# Minibinder contacts on a DUF305 domain-containing protein

An alanine on a target helix, with only a methyl group for a side chain, lay at the middle of this site. Valine, isoleucine and threonine surrounded it, with acidic residues farther out. The target was a DUF305 domain-containing protein from Actinomycetes, and the binder was a 69-residue, three-helix minibinder.

Target sequence: MYAFARGTAAVAALLLLAGCAGTPAGTARPPDAPVPAAQASTMTTHAPNTGPHNAADVMFLQMLVTHHEQGLTMVRLAADRATRDEVRTLAAAIEVTQAAEVETMRSWLRGWGEATEADPAEHLHADHGGLPLTGEDLIGALDTVSGAEFEKRFLNLLIGHQHNAVEMARNQAKYGINPDARQLAERVDQSRTAQIQQMLTYLA

Starting binder: SEAQRIANALYAATVDLAKEIARAGGKNAETDKIAIEILKGLLDLHKKSTDPDIRAQAKDIIIMVLAII

The predicted pose of the binder on its target:
């Protein structure tokens, strides 16, 4: 008999409810609960981005698309090849959400009549110090290792990669004006900061 | 539908996780395990559902979990 009736019970109850909606407690949708609706407005709508935007918004989205595509390469490898279940699970979750973010950002850029990714040559001339990308040689080197060595190198590379995303998001918060792009940047800052902390625990 | 009920339950679990992290004064080993189990359920829902609304809901909830772990 387990002594922890709280957190474990909540998780177990969720798993038991996977096949049934007659939920204990607050899942009965009390009329005044923050409905899945507070969440539904973010979950189900991909409204066009019609707000004002400036050059910083365009630059942020273009750089972040290119950055995300590189991150997708890494997490797709790890979803199959990481040795620990929690690392594979995190990588798969990052893949699903970053692929969706790329789709959204490309859609906004197209709606603005802008290129849907950064031009590497333009950024190499570096008004911005170059693109904040992980070295392609380091990503390629992941293919030369396996097992725990792969996982350790992947975590270290992805931590650095996500730190660059946080920096881009914070730069957007300073200079961008588009409400939707600012909201995306805020979510990127929060989620990537959390991801970095989680990955550090996997390295400990 | 069953998929919608599962999505709602995983959303509720995510809200409960956020409350527990706040009550605990930060994440810990127990909340980390709960987050992984929620993510596994969401990934499975996203993979198996053919309903685009359910798939979108699963993605949105994954975003929420990744913001609080």
């Amino acid at each position: 008999m387990y002594a922890f009736a709280r957190g474990t019970a909540a998780v177990a109850a969720l798993l038991l409810l996977a096949g049934c909606a007659g939920t204990p407690a607050g899942t009965a949708r009390p009329p005044d609960a923050p409905v899945p609706a507070a969440q539904a407005s973010t979950m189900t709508t991909h409204a066009p981005n019609t707000g004002p935007h400036n050059a910083a918004d365009v630059m942020f989205l273009q750089m972040l698309v290119t950055h995300h595509e590189q991150g997708l390469t890494m997490v797709r490898l790890a979803a199959d090849r990481a040795t620990r279940d929690e690392v594979r699970t995190l990588a798969a979750a990052i893949e699903v959400t970053q692929a969706a973010e790329v789709e959204t950002m490309r859609s906004w850029l197209r709606g603005w009549g802008e290129a849907t990714e950064a031009d590497p040559a333009e950024h190499l001339h570096a008004d911005h110090g170059g693109l904040p990308l992980t070295g392609e040689d380091l990503i390629g080197a992941l293919d030369t290792v396996s097992g725990a060595e792969f996982e350790k190198r992947f975590l270290n590379l992805l931590i650095g990669h996500q730190h660059n995303a946080v920096e881009m998001a914070r730069n957007q918060a300073k200079y961008g004006i588009n409400p939707d792009a600012r909201q995306l940047a805020e979510r990127v800052d929060q989620s990537r900061t959390a991801q970095i902390q989680q990955m550090l625990t996997y390295l400990a | 539908s069953e998929a919608q009920r599962i999505a709602n339950a995983l959303y509720a679990a995510t809200v409960d996780l956020a409350k527990e992290i706040a009550r605990a004064g930060g994440k810990n080993a127990e909340t980390d395990k709960i987050a992984i189990e929620i993510l596994k359920g969401l990934l499975d829902l996203h993979k198996k559902s053919t309903d685009p609304d359910i798939r979108a809901q699963a993605k949105d909830i994954i975003i929420m979990v990744l913001a609080i772990i």

All structures and changes in binding described here were computed, and none was measured. Each mutant was compared with the reference, the best design up to that point, and its edits were carried forward only where stated. Edited positions always belong to the binder.

## Helices 2 and 3 along the central target helix

The first mutant carried I36->T on helix 2, where isoleucine had rested against the target's E86 and T89. Computed binding stayed about level. Threonine reached the same two residues in a shifted pose, which also brought binder E37 near the like-charged target D85. A fully nonpolar side chain seemed unnecessary here.

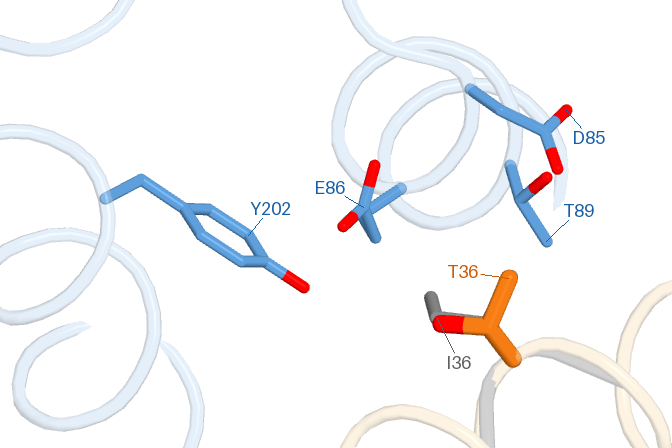
I36->T beside target D85, E86 and T89, with the old side chain gray, the new one orange and target residues blue. Throughout, dashed lines are the polar contacts of just the one model drawn; a bond that most other predictions lack is treated as absent in the text.

Y11->D and I62->H came together. Binder Y11 had grazed the target's P34, V35 and P36, while I62 on helix 3 had lain against target A93 and T97. Computed binding went down sharply, and no reliable pose emerged. A polar ring may have fitted poorly over the alanine, although the aspartate could have shared the blame.

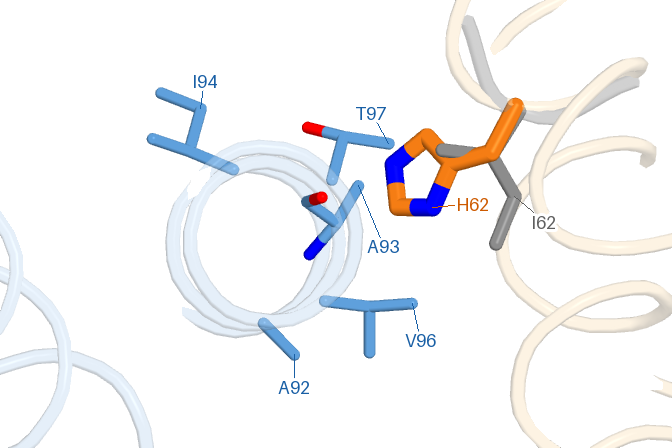
I62->H, laid onto the reference pose, near target A93, V96 and T97.

I36->L was paired with I62->T, changing the isoleucine that met target E86 and T89 and the one that met A93 and T97. The mutant was inferior by the score. Both new residues kept those partners, but the binder moved: its L39 and L43 lost target A93, its K40 lost target T89, and its L10 gained target L15. The smaller, more polar threonine may have loosened the central packing, though neither edit was tested alone.

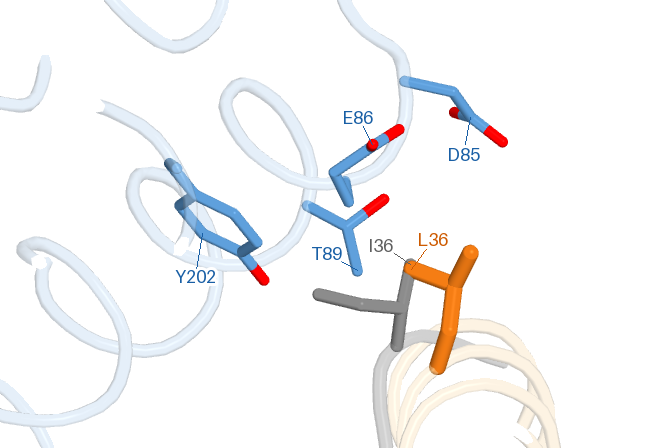
I36->L near target E86, T89 and Y202.

R5->E and M64->F replaced two residues that had made no consistent contact with the target. The pair was expected neither to help nor to hurt. The pose shifted and phenylalanine reached target L15, an added hydrophobic contact that brought no evident net gain.

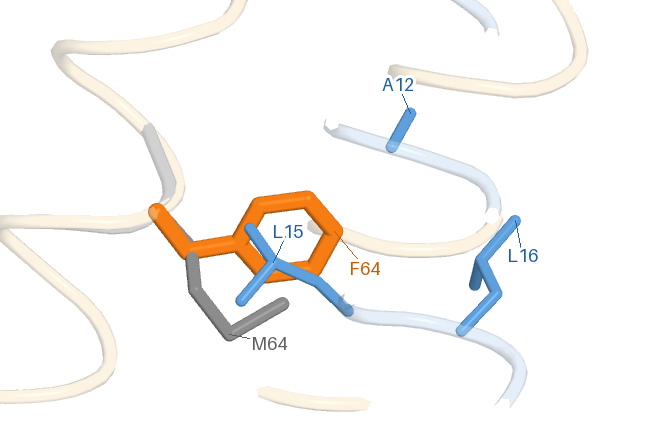
M64->F near target A12, L15 and L16.

E20->D accompanied L43->M. Binder E20 had only brushed target R6, whereas L43 on helix 2 had covered target A92 and A93. The edits were predicted to diminish binding greatly, and the binder could not be placed with confidence. Flexible methionine may have covered the two alanines less well than branched leucine, but an effect of the aspartate could not be excluded.

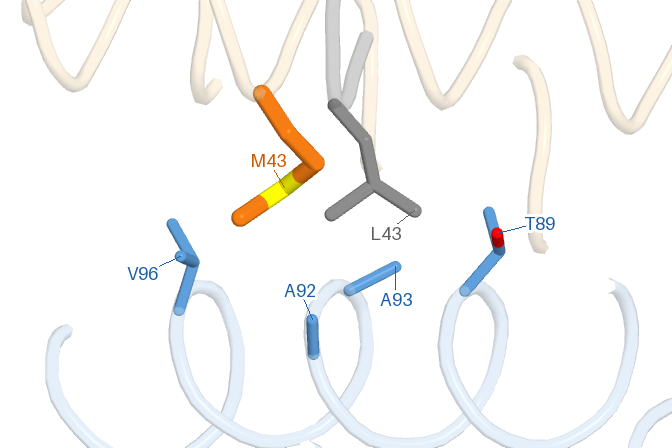
L43->M among target T89, A92, A93 and V96.

## The binder's C-terminal end and the face of helix 2

A9->K altered a helix 1 residue with no lasting target contact, and I69->M altered the terminal residue, which had leaned on target Q198. Computed binding went up markedly, and the mutant became the reference with both edits. Lysine found no steady partner, while methionine stayed against Q198 in a shifted pose. Its longer, more flexible chain may have settled better along the glutamine, but the contacts did not explain so large a gain or show which edit produced it.

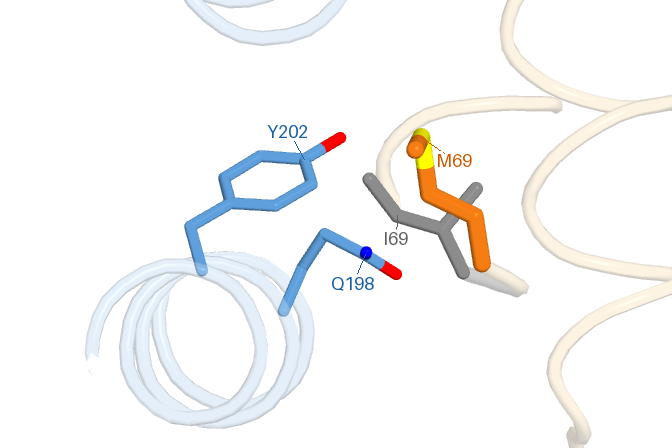
I69->M beside target Q198 and Y202.

K40->E reversed the charge of a lysine that had formed a salt bridge with target D85 and touched T89. The edit was expected to hurt. Glutamate still touched T89 but put negative charge beside D85, so repulsion was the likely cause. As the pose moved, binder D32 gained target Q198 and binder L39 lost target T89.

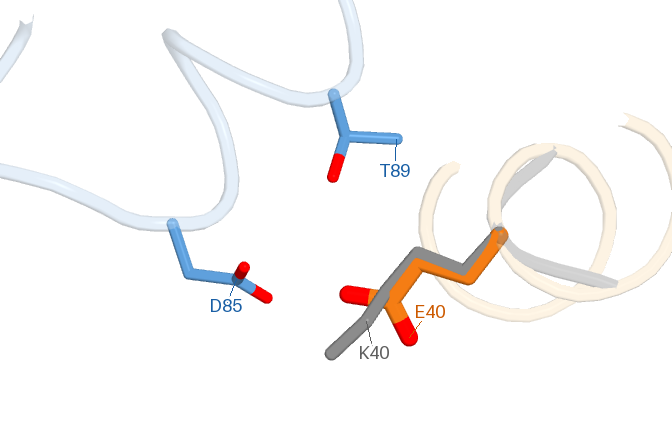
K40->E beside target D85 and T89.

L43->F changed the leucine over target A92 and A93, and P52->A changed a proline with no steady partner. This mutant was far inferior by the score and gave no dependable pose. An aromatic ring was probably too bulky where the helices came close, though removing the proline may also have mattered.

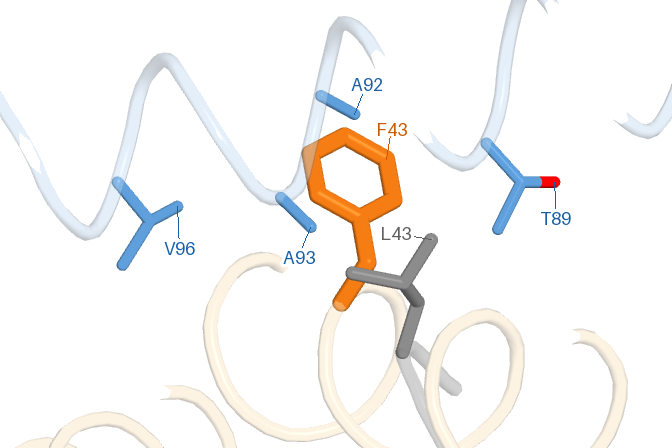
L43->F among target T89, A92, A93 and V96.

P52->Y replaced the same proline, together with A67->D at an alanine that had lightly touched target Q190, S191 and A194. Computed binding went down. In the shifted pose, tyrosine reached target T44 and binder D60 hydrogen-bonded to the backbone of target S41, while D67 only skimmed the alanine's former neighbors. The cost of placing an unpaired charge there may have outweighed the new contacts.

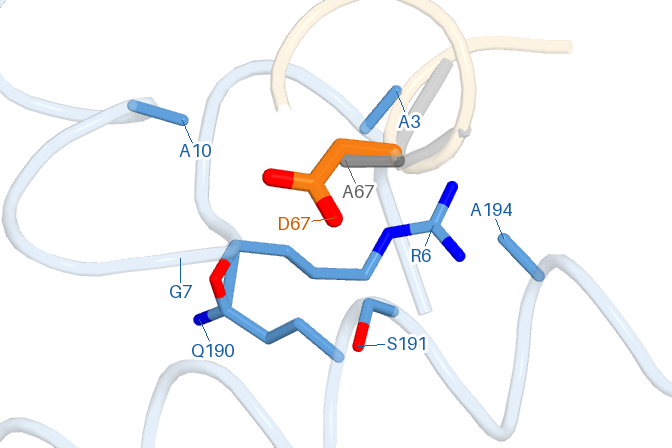
A67->D near target R6, Q190, S191 and A194.

K40->N put a neutral amide in place of the lysine that had paired with target D85. Predicted binding was essentially unchanged. The pose adjusted, and asparagine lay against target T89 and hydrogen-bonded to it. The salt bridge thus appeared replaceable, which supported repulsion as the explanation for the glutamate result.

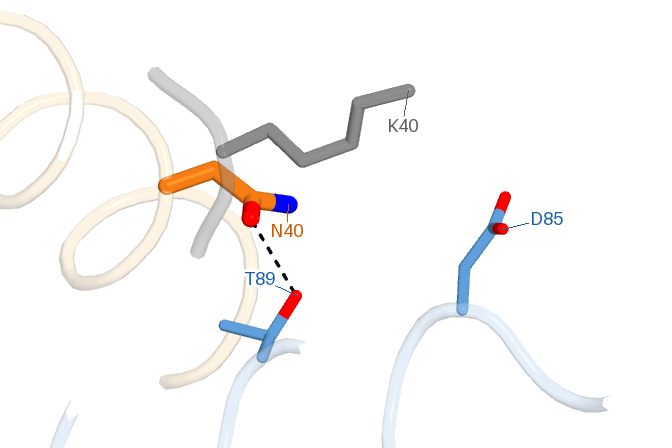
K40->N beside target D85 and T89.

## The middle of helix 3

I63->L, made alone, changed the branching of a side chain that had touched target T97. It was predicted to boost binding and was carried into the reference. Leucine kept T97 and also reached M43 in a target loop. With the shift in pose, binder I62 gained target V96 and binder L66 gained target I94, while binder K40 lost target T89. The benefit plausibly came from a better seating of helix 3 as a whole.

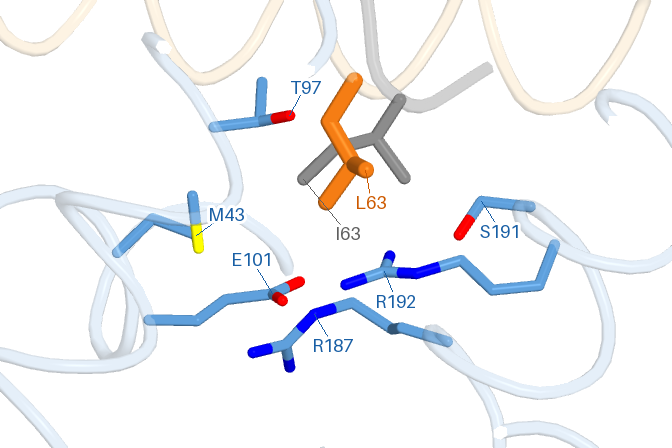
I63->L near target M43, T97 and E101.

K59->T and L63->D followed. The lysine had lain across target V96 and A100, and the leucine against target M43 and T97. The mutant was superior by the score and became the reference. Threonine contacted target V96 and T97 in a shifted pose, whereas aspartate gave up the leucine's contacts and sat near the like-charged target E101. The contacts did not readily explain the gain. Compact threonine may have fitted well enough to offset the aspartate, but their effects were not separated.

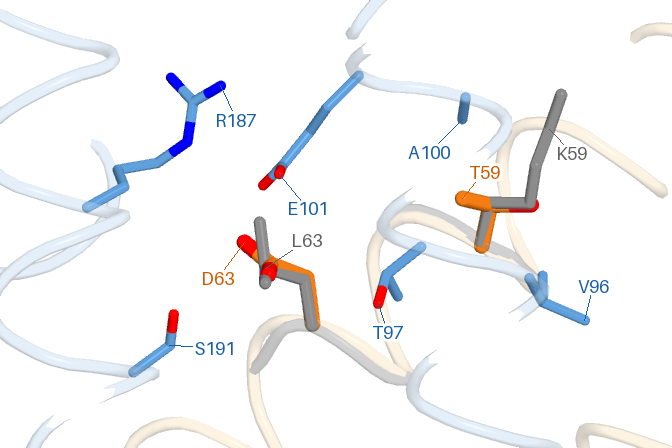
L63->D and K59->T near target V96, T97, A100, E101 and R187.

## The central patch and helix 1

L43->K and M64->L replaced the leucine over target A92 and A93 and a methionine that by then touched target L14. Together they were expected to hurt badly. The binder shifted, lysine retained only A92, and L64 had no consistent partner. The alanines offered nothing to balance a charge, which was a likely cause, although losing L14 may have contributed.

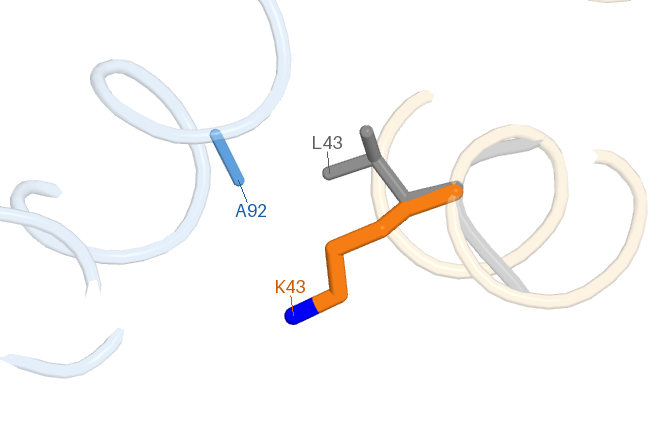
L43->K beside target A92.

D53->S, at a position without steady target contact, was combined with L66->K, where leucine had nestled among target A93, I94 and T97. Computed binding went down steeply, leaving no trustworthy pose. Burying a lysine in this largely nonpolar patch seemed the likelier cause, though the serine was not tested separately.

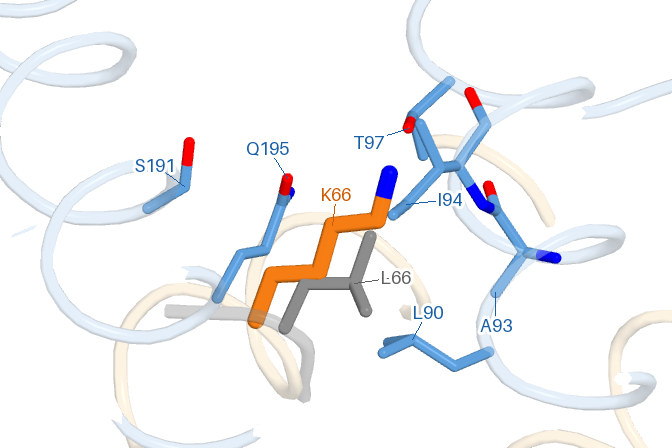
L66->K, laid onto the reference pose, near target L90, A93, I94 and T97.

Y11->F and L17->K both fell on helix 1, where tyrosine had touched target V35 and leucine had made no lasting target contact. The pair was predicted to diminish binding. The pose moved, and neither new residue engaged the target steadily. The tyrosine's hydroxyl may have helped position its ring, or lysine may have disturbed the binder's own helix packing.

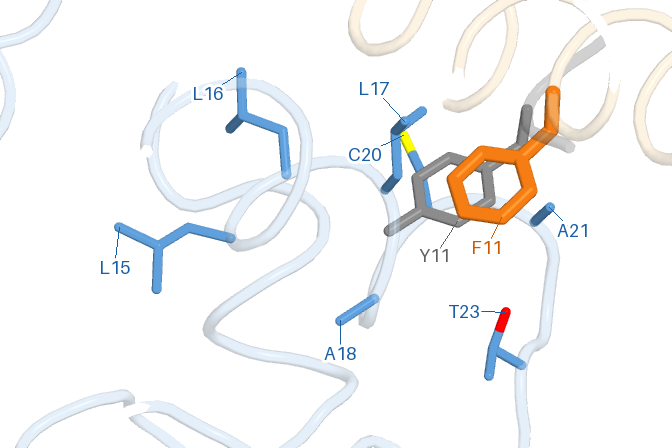
Y11->F with target L15, L16, A18 and A21.

## What the target wants from a binder

The best design overall came from the K59->T and L63->D mutant. It differed from the start by A9->K, K59->T, I63->D and I69->M, and its computed binding was far stronger.

Final binder: SEAQRIANKLYAATVDLAKEIARAGGKNAETDKIAIEILKGLLDLHKKSTDPDIRAQATDIIDMVLAIM

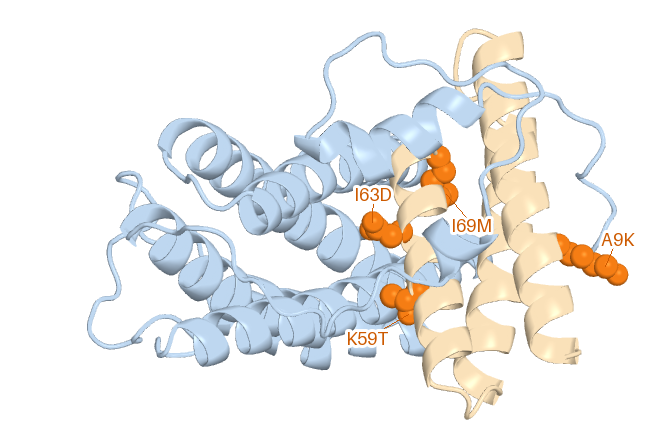
The final complex, with the target pale blue, the binder pale orange and the side chains that differ from the start as orange spheres.

The predictions favored branched aliphatic side chains around target A93: leucine at binder positions 43 and 66 and isoleucine at 62. Every mutant that changed one of these fared worse, although each also carried a second edit. Binder L39 and H46 flanked this patch and binder K27 hydrogen-bonded to target Q198, but none of the three was varied.

Toward the edges, the predictions accepted isoleucine or threonine at binder position 36 and lysine or asparagine at 40. They favored methionine at 69, against target Q198, when paired with lysine at 9. At 63 they preferred leucine to isoleucine, and aspartate there combined with threonine at 59 did better still.

The clearest thing to avoid was an acid at binder position 40, beside target D85. On the weaker evidence of paired edits, the predictions also disfavored aspartate at 67, loss of the tyrosine at 11, methionine or phenylalanine at 43, and polar or charged replacements at 43, 62 and 66, over the target's central alanine.